# Recognition of a PD(D/E)XK endonuclease domain by a nanobody

The target was a PD(D/E)XK endonuclease domain-containing protein, of which the sequence used may represent a single domain. The site of interest lay mostly on helices in its N-terminal portion, together with a short strand and neighbouring loops.

Target sequence: MKKFTISTATRKKAEKRAADLPLLNNSIRKGKGAAVAYIGEALVLHLEGGEIKDTYDYDLIDRNGVKIDVKTKERKVAPRSNYNCTVADFNTKQKCDRYAFVSVLNDMKTAWYLGSISKEEFYKKAVFRKKGELDPDSSPNYPFKFTADCYNIPTSELELE

Starting nanobody (VHH) sequence: QVQLVESGGGLVQPGGSLRLSCAASGFNFRYHEMNWVRQPPGKGLEWVSGILPIGSSPVYADSVEGRFTIIRDNDKKMVYLQMTSLKTEDTAVYYCAKDTPLVTETDDDYFDHEGQGTQVTVSS

This is the structural model for those sequences.
């Protein structure tokens, strides 16, 4: 995992984007979710180069023409190698070549590039979970039930480039 | 090669207006975020405004919001900064920047700029 400090300008752009933009993909996600997504896209663009496209199917194309969809998750704590990286079932139809995963702290001051994986390799390794299923890795004191049908892979299975 | 050429600066009194221009070439302009940054005398770079690619709203630093307007013209590959109600603290060299190198090991703003900039001086 690679740790990064998020600049004041980036946080401000992310917050302004979240306040002013319409929904990008009929998601009910608004406000903080849109800001966090922008941060993830900016981080991957910084690392990979290329061009932001912001289509339904992918967020950017790298310098080699690879279509990358960026999955960004907001967390209260720093990521660990055993934490899940998730693609919701309703996003599996996206026509991209790779997934890139980013974790962002709640204050949007710190983020981690967790890695990337080809779409093909992701679904080869992923574990499917149904909405309402108890996460077997959650603790008895902090049980977690999945809020949507989704595919999960541990952070340790991602490629760092 | 990427080229960004700023123009339109000058000397203006407080309360005045200026329009800055940035001519871009050497990259696929419409798919890149464009920004204005400024360097006040004896200080580091300060982000002023940004405009995301297609389908995005412009954004502004708090210090300029309501006074400055960023505009892009994808056909002409131009970015503009319409400045009004100028203040002495707006005195700086203004640069346009392609994309944002938004991640650093510090919380300071960091931008790569390609051009020589254009001087704006707000003075009585």
């Amino acid at each position: 995992m690679k740790k990064f400090t998020i600049s004041t300008a980036t946080r401000k752009k992310a917050e302004k984007r979240a306040a002013d933009l319409p929904l990008l993909n009929n998601s009910i996600r608004k406000g903080k979710g849109a800001a966090v997504a922008y941060i993830g896209e900016a981080l991957v663009l910084h690392l990979e180069g290329g061009e932001i496209k912001d289509t339904y199917d992918y967020d950017l194309i790298d310098r080699n023409g690879v279509k990358i969809d960026v999955k960004t998750k907001e967390r209260k704590v720093a990521p660990r190698s055993n934490y899940n990286c998730t693609v919701a079932d309703f996003n599996t139809k996206q026509k991209c070549d790779r997934y890139a995963f980013v974790s962002v702290l709640n204050d949007m001051k710190t983020a981690w590039y967790l890695g990337s994986i080809s779409k093909e390799e992701f679904y080869k390794k992923a574990v499917f979970r149904k909405k309402g299923e108890l996460d077997p890795d959650s603790s008895p004191n902090y049980p977690f039930k999945f809020t949507a049908d989704c595919y999960n892979i541990p952070t340790s299975e991602l490629e760092l480039e | 090669q990427v080229q960004l050429v700023e123009s339109g600066g000058g000397l203006v009194q407080p309360g005045g207006s200026l329009r800055l221009s940035c001519a871009a070439s050497g990259f696929n302009f419409r798919y890149h975020e464009m920004n204005w940054v400024r360097q006040p005398p004896g200080k580091g770079l300060e982000w002023v405004s940004g405009i995301l690619p297609i389908g995005s709203s412009p954004v502004y630093a708090d210090s300029v919001e309501g006074r400055f307007t960023i505009i892009r013209d994808n056909d002409k590959k131009m970015v503009y900064l319409q400045m009004t109600s100028l203040k002495t603290e707006d005195t700086a060299v203004y640069y346009c920047a392609k994309d944002t190198p938004l991640v650093t090991e510090t919380d300071d703003d960091y931008f790569d700029h390609e051009g020589q900039g254009t001087q704006v001086t707000v003075s009585s």

All structures and outcomes described here were computed, and none was measured in a laboratory. Residues are numbered sequentially along each chain, not by an antibody convention. Each design was made from, and compared with, the best one up to that point, called the parent. The first parent was the starting nanobody, which could not be placed reliably on the target.

## 1. Leu52Val

Binder Leu52, whose contacts were unknown in the unsettled starting complex, was shortened to valine. The prediction for Leu52Val was that binding deteriorated. The variant had no dependable placement either, so no contact could explain the loss, and leucine was retained.

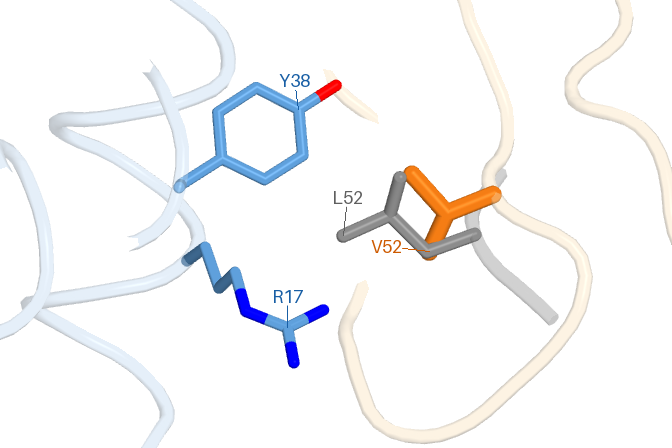
The Leu52Val site is shown with the old side chain in gray, the new one in orange, and target Arg17 and Tyr38 in blue. Here and below, any dashes link polar atoms that lie close in one sampled model; the discussion ignores those that don't recur across predictions.

## 2. His32Tyr

Binder His32, also without assignable partners, was exchanged for the larger aromatic tyrosine. The sequence containing His32Tyr was predicted to bind more loosely. Its orientation remained uncertain, leaving the cause unknown, and the substitution was dropped.

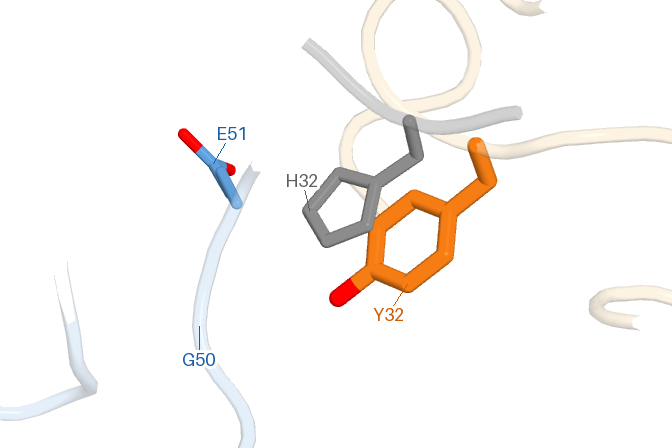
His32Tyr is shown with target Gly50 and Glu51.

## 3. Leu52Asn/Val103Asp

Two hydrophobic binder residues with no established contacts, Leu52 and Val103, became an amide and an acid, respectively. The Leu52Asn/Val103Asp pair compromised predicted affinity. Again no credible binding geometry emerged. Loss of nonpolar surface may have mattered, but neither substitution could be blamed individually, and neither was kept.

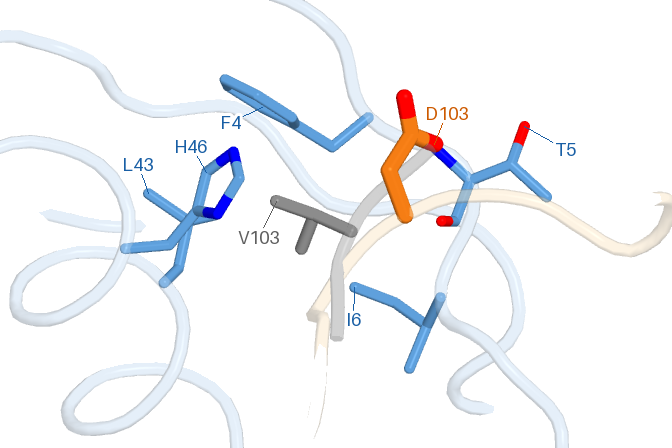
Val103Asp is shown with target Phe4, Thr5, Ile6, Leu43 and His46.

## 4. Leu102Phe

Leu102, in the binder's third complementarity-determining region (CDR3), had no defined partners when it was replaced by phenylalanine. Computationally, the binder carrying Leu102Phe bound favorably compared with the parent.

A definite complex now appeared, with the ring resting against target Phe4, Thr10, Ala42, Leu43 and His46. This largely nonpolar patch probably anchored the loop, although why leucine had not done the same was unclear. The design became the parent.

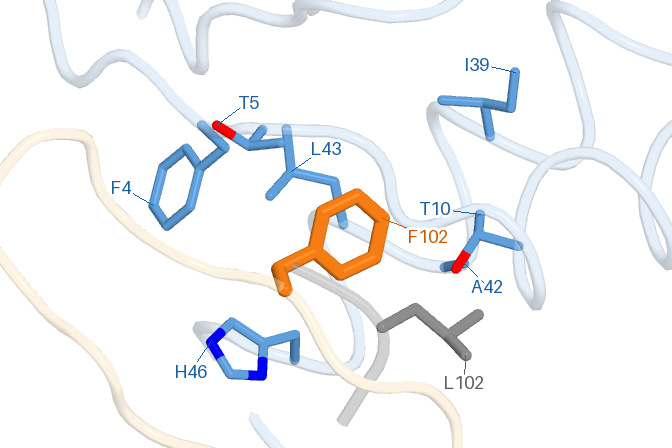
Leu102Phe is shown with target Phe4, Thr10, Ala42, Leu43, His46 and their neighbours.

## 5. Leu52Phe/Phe102Val

Binder Leu52, which lay against target Arg17 and Tyr38, was enlarged to phenylalanine. At the same time binder Phe102, on the patch around target Leu43, was reduced to valine. For Leu52Phe/Phe102Val, the upshot was that predicted binding improved.

Phe52 packed against target Lys13. Val102 kept contact with target Ala42, Leu43 and His46 and formed a main-chain hydrogen bond with target Ser7, while binder Thr100 settled onto target Ala9 and Lys13. The compact, β-branched valine may have seated the loop better, but this comparison alone could not divide the credit. Both substitutions were carried forward.

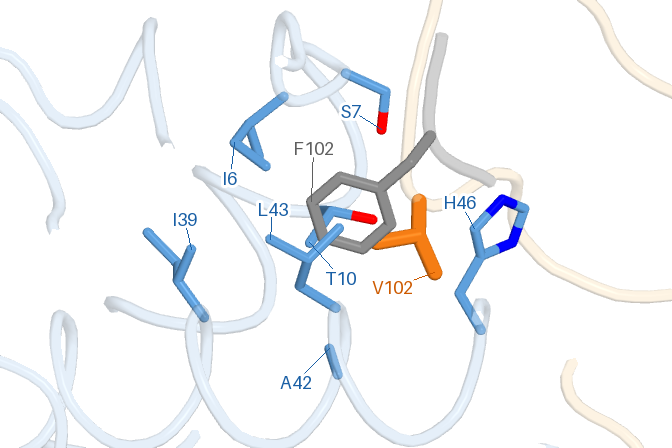
Phe102Val is shown with target Ser7, Ala42, Leu43, His46 and nearby residues.

## 6. Asp109Glu

Binder Asp109, further along CDR3, made no persistent contact with the target and was lengthened to glutamate. The sequence containing Asp109Glu was modelled as binding about as tightly as the parent. Glu109 likewise found no lasting partner, consistent with a charge-preserving change outside the interface. The parent was retained.

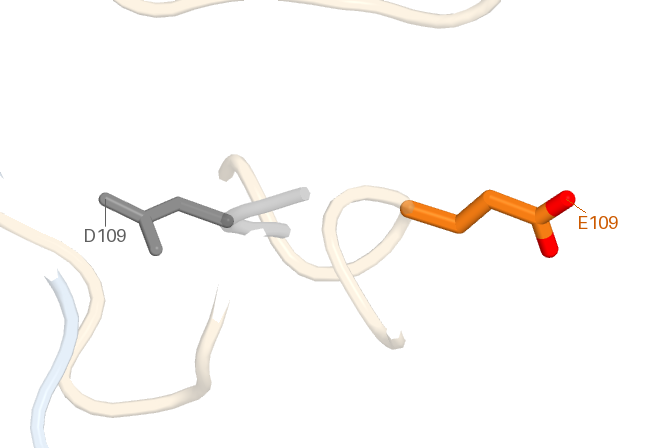
Asp109Glu is shown with the old binder superimposed on the new pose and no target residue near enough to draw.

## 7. Gly50Asn/Val102Leu

Binder Gly50, which only grazed target Lys13, became asparagine. Binder Val102, bonded to target Ser7 and nestled against target Ala42, Leu43 and His46, reverted to leucine. The Gly50Asn/Val102Leu substitutions severely compromised predicted affinity.

The complex could no longer be modelled reliably. Leu102 had also been present in the poorly placed starting nanobody, but a side chain at position 50 could equally have crowded the interface. Both changes were discarded.

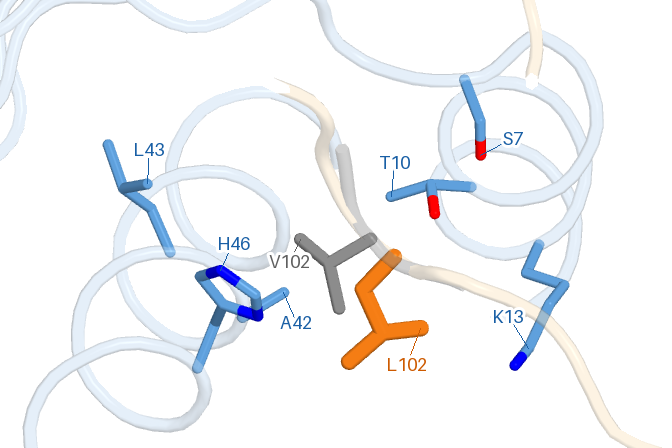
Val102Leu is shown with target Ser7, Thr10, Lys13, Ala42, Leu43 and His46.

## 8. Thr104Glu

Binder Thr104, which leaned on Thr5 in the target's strand, was changed to glutamate. In the computed comparison, the binder carrying Thr104Glu bound more favorably than the parent.

Glu104 preserved that packing and added a hydrogen bond between its backbone and that of target Thr5. Binder Glu105 also came to rest on target Ser7. Because the new bond involved main-chain atoms, the gain probably reflected better alignment of the loop with the strand more than any pairing of charges. This design became the parent.

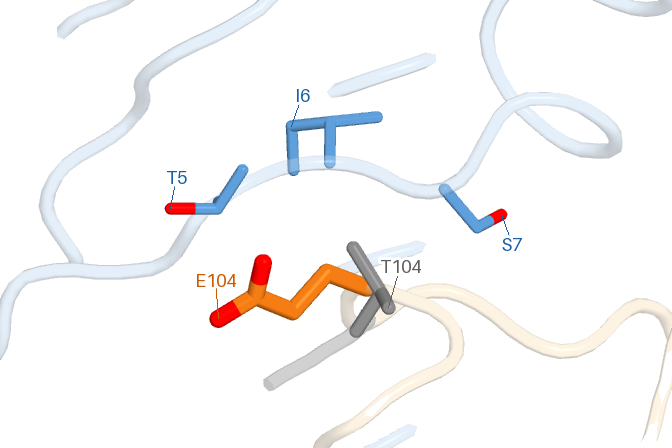
Thr104Glu is shown with target Thr5, Ile6 and Ser7.

## 9. Ile51Asp/Glu104Leu

Binder Ile51, in marginal contact with target Lys13, became aspartate, and binder Glu104, paired with target Thr5, became leucine. The predicted result of Ile51Asp/Glu104Leu was a sharp deterioration in binding.

Leu104 kept the backbone bond and packed against target Thr5 and Ser7, and the backbone of Asp51 bonded to target Lys13. However, binder Glu105 lost its packing against target Ser7 and its hydrogen bonds to target Thr8. Leucine may have displaced its neighbour, or aspartate may have disturbed a position that usually faces the nanobody core. The parent stood.

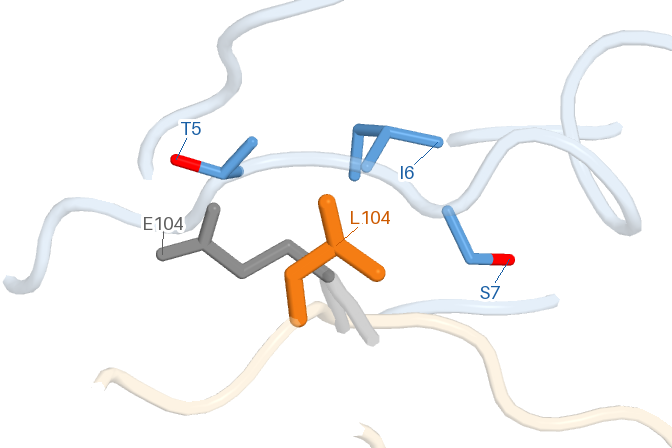
Glu104Leu is shown with target Thr5, Ile6 and Ser7.

## 10. Val103Asp

Binder Val103, now seated against target Phe4 and His46, was changed to aspartate, this time alone. The sequence containing Val103Asp was predicted to bind far more loosely.

No trustworthy arrangement of the two proteins remained. A carboxylate is costly to remove from water, and these target rings presumably offered little compensation. Valine was kept.

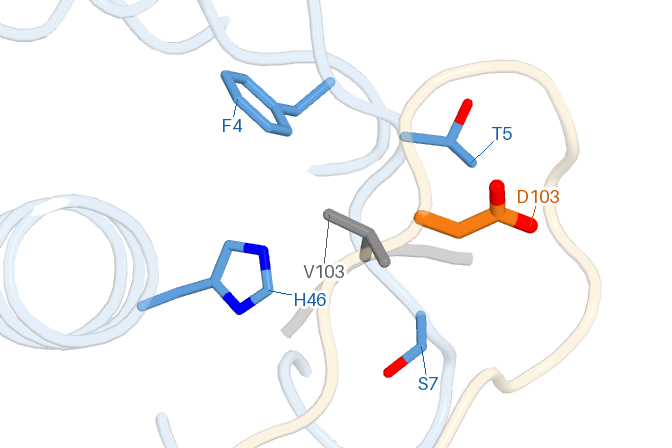
Val103Asp is shown with target Phe4, Thr5, Ser7 and His46.

## 11. Met34Asp

Binder Met34, which scarcely reached target Lys13, was replaced by aspartate. The Met34Asp substitution greatly reduced computed affinity.

Asp34 was just as peripheral, but contacts changed elsewhere. Binder His32, Glu33 and Phe52 lost their packing against target Glu51, Tyr38 and Lys16, respectively, while the backbone of binder Ser57 gained a hydrogen bond to target Asp20. Position 34 is normally buried in a nanobody, so a charge there probably distorted the support for the binding loops. The change was not adopted.

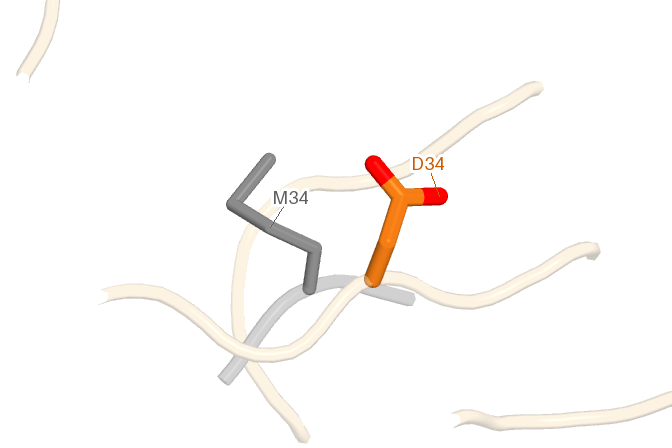
Met34Asp is shown with no target residue close enough to be drawn.

## 12. Pro58Phe/Val102Tyr

Binder Pro58, which brushed target Lys16, became phenylalanine. Binder Val102, hydrogen-bonded to target Ser7 and lodged against target Ala42, Leu43 and His46, became tyrosine. Computationally, the binder carrying Pro58Phe/Val102Tyr bound much less favorably than the parent.

Phe58 remained at the margin. Tyr102 covered the same patch, reached target Ile6 and Thr10, and bonded to the backbone of target Ile39, but gave up the bonds to Ser7. Binder Asp99 gained contact with target Leu45, whereas binder Thr100 left target Ala9 and binder Val103 left target Phe4 and His46. The bulky phenol may have shifted the loop, although removing the proline could also have contributed. Neither substitution was retained.

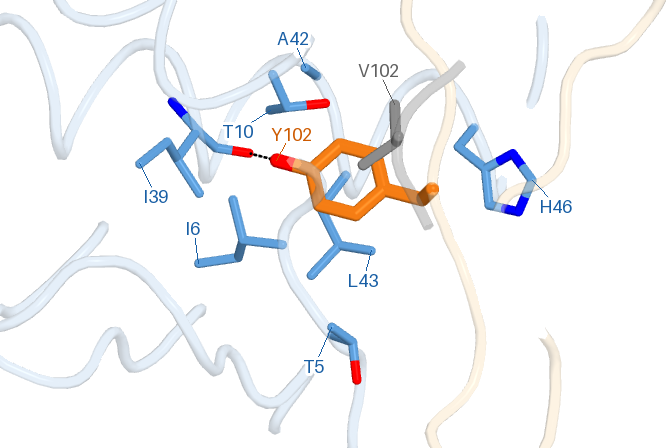
Val102Tyr is shown with target Thr5, Ile6, Thr10, Ile39, Ala42, Leu43 and His46.

## 13. Val102Phe

Binder Val102, with the same hold on target Ser7 and the nonpolar patch, was returned to phenylalanine with no accompanying change. The conclusion for Val102Phe was that modelled binding deteriorated.

The ring spread further, reaching target Phe4, Ile6, Thr10 and Ile39, and the main-chain pairing with Ser7 survived. Yet binder Val103 lost target His46, and binder Glu105 lost its contacts with target Ser7 and the Thr8 backbone, as binder Glu104 engaged those residues. Broader packing at one position seemed to come at the expense of its neighbours' fit. Valine therefore stayed.

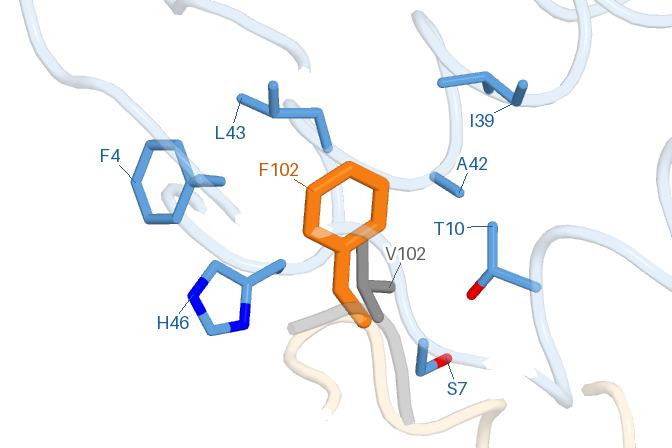
Val102Phe is shown with target Phe4, Ser7, Thr10, Ile39, Ala42, Leu43 and His46.

## 14. Gly50Gln/Val102Gln

Glutamine replaced both binder Gly50, at the fringe of target Lys13, and binder Val102, which engaged target Ser7, Ala42, Leu43 and His46. The sequence containing Gly50Gln/Val102Gln was computed to bind much more loosely.

Its placement was too uncertain for contacts to be assigned. Crowding at position 50 and a polar amide on the nonpolar patch were both plausible causes. The parent was unchanged.

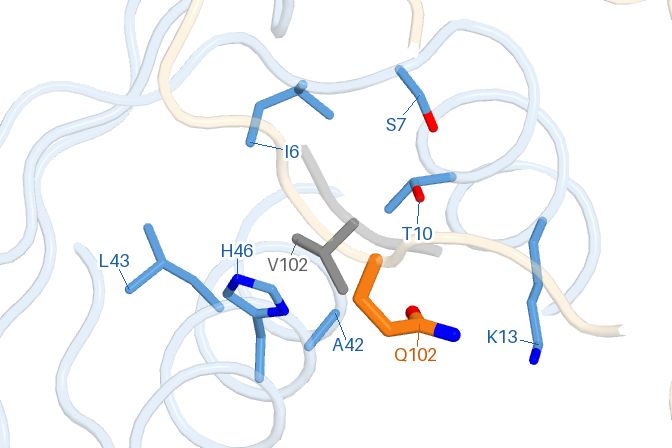
Val102Gln is shown with target Ile6, Ser7, Thr10, Lys13, Ala42, Leu43 and His46.

## 15. Gly50Lys/Val103Asn

Binder Gly50, lightly touching target Lys13, became lysine, and binder Val103, against target Phe4 and His46, became asparagine. The Gly50Lys/Val103Asn pair heavily compromised expected affinity.

This design also lacked a well-defined binding mode. The new lysine may have been crowded or repelled by target Lys13, and asparagine may have suited the aromatic surface poorly. The effects could not be separated, and both substitutions were dropped.

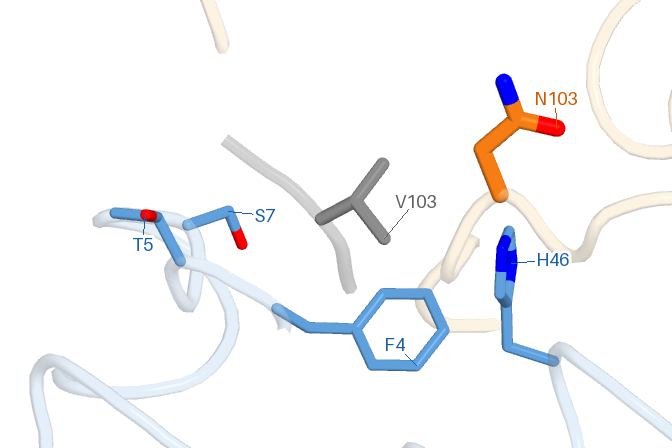
Val103Asn is shown with the variant laid onto the earlier design's pose, beside target Phe4, Thr5, Ser7 and His46.

## 16. Val103Gln

Binder Val103, the partner of target Phe4 and His46, was replaced by the longer, neutral glutamine. By computation, the binder carrying Val103Gln compared very unfavorably with the parent.

Gln103 formed a main-chain hydrogen bond with target Thr5 but abandoned both rings. Binder Val102 and Glu104 moved against target Phe4, and the backbone of binder Tyr60 bonded to target Lys12. Meanwhile, binder Pro101 and Val102 lost backbone bonds to target Ser7, and binder Thr100 lost target Ala9. Even an uncharged polar residue here apparently pulled the loop out of register, and the substitution was not kept.

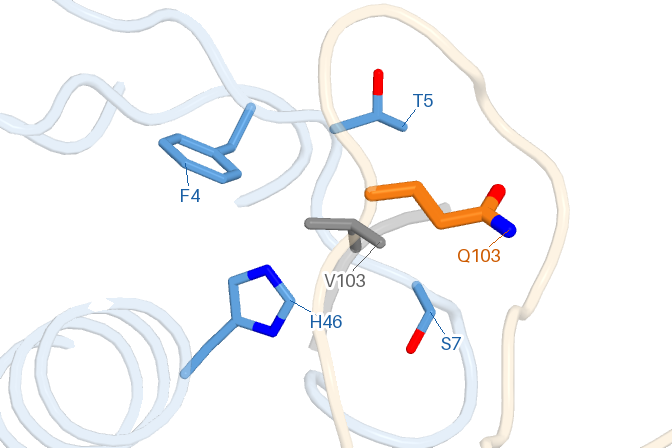
Val103Gln is shown with target Phe4, Thr5, Ser7 and His46.

## The resulting complex

Design 8 was the best overall, differing from the start by Leu52Phe/Leu102Val/Thr104Glu. It was predicted to bind far better than the starting nanobody, although its interface was modelled with only moderate confidence.

Final sequence: QVQLVESGGGLVQPGGSLRLSCAASGFNFRYHEMNWVRQPPGKGLEWVSGIFPIGSSPVYADSVEGRFTIIRDNDKKMVYLQMTSLKTEDTAVYYCAKDTPVVEETDDDYFDHEGQGTQVTVSS

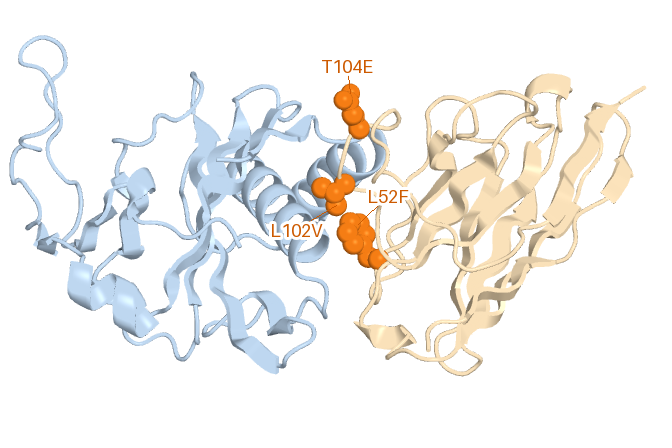
The whole final complex is shown with the target in pale blue, the binder in pale orange, and the side chains that differ from the start as orange spheres.

## What this target asks of a binder

The predictions favored a CDR3 whose residues 100 to 105 followed the target's strand and the start of the adjoining helix. The backbones of binder Pro101 and Val102 bonded to target Ser7, that of binder Glu104 paired with target Thr5, and binder Glu105 engaged target Thr8. Compact hydrophobic side chains appeared to hold this arrangement best: valine at 102 against target Ala42, Leu43 and His46, and valine at 103 against target Phe4 and His46. At 104, glutamate was preferred to threonine.

On the neighbouring helical face, binder Phe52 lay against target Lys13, Lys16, Arg17 and Tyr38. A large nonpolar residue seemed suitable there, though phenylalanine was never tested alone. Binder Trp47 and Val59 added packing, and binder Glu33 and Asp62 formed salt bridges with target Lys13 and Lys12, respectively, but none of these positions was varied.

The predictions disfavored polar or charged residues at binder position 103, an aromatic ring in place of Val102, and an acid at the normally buried position 34. Keeping binder Gly50, Ile51 and Pro58 also seemed prudent, although each was changed only alongside another residue. Overall, they favored side chains that preserved the fit of the whole loop over those that enlarged their own contact at a neighbour's expense.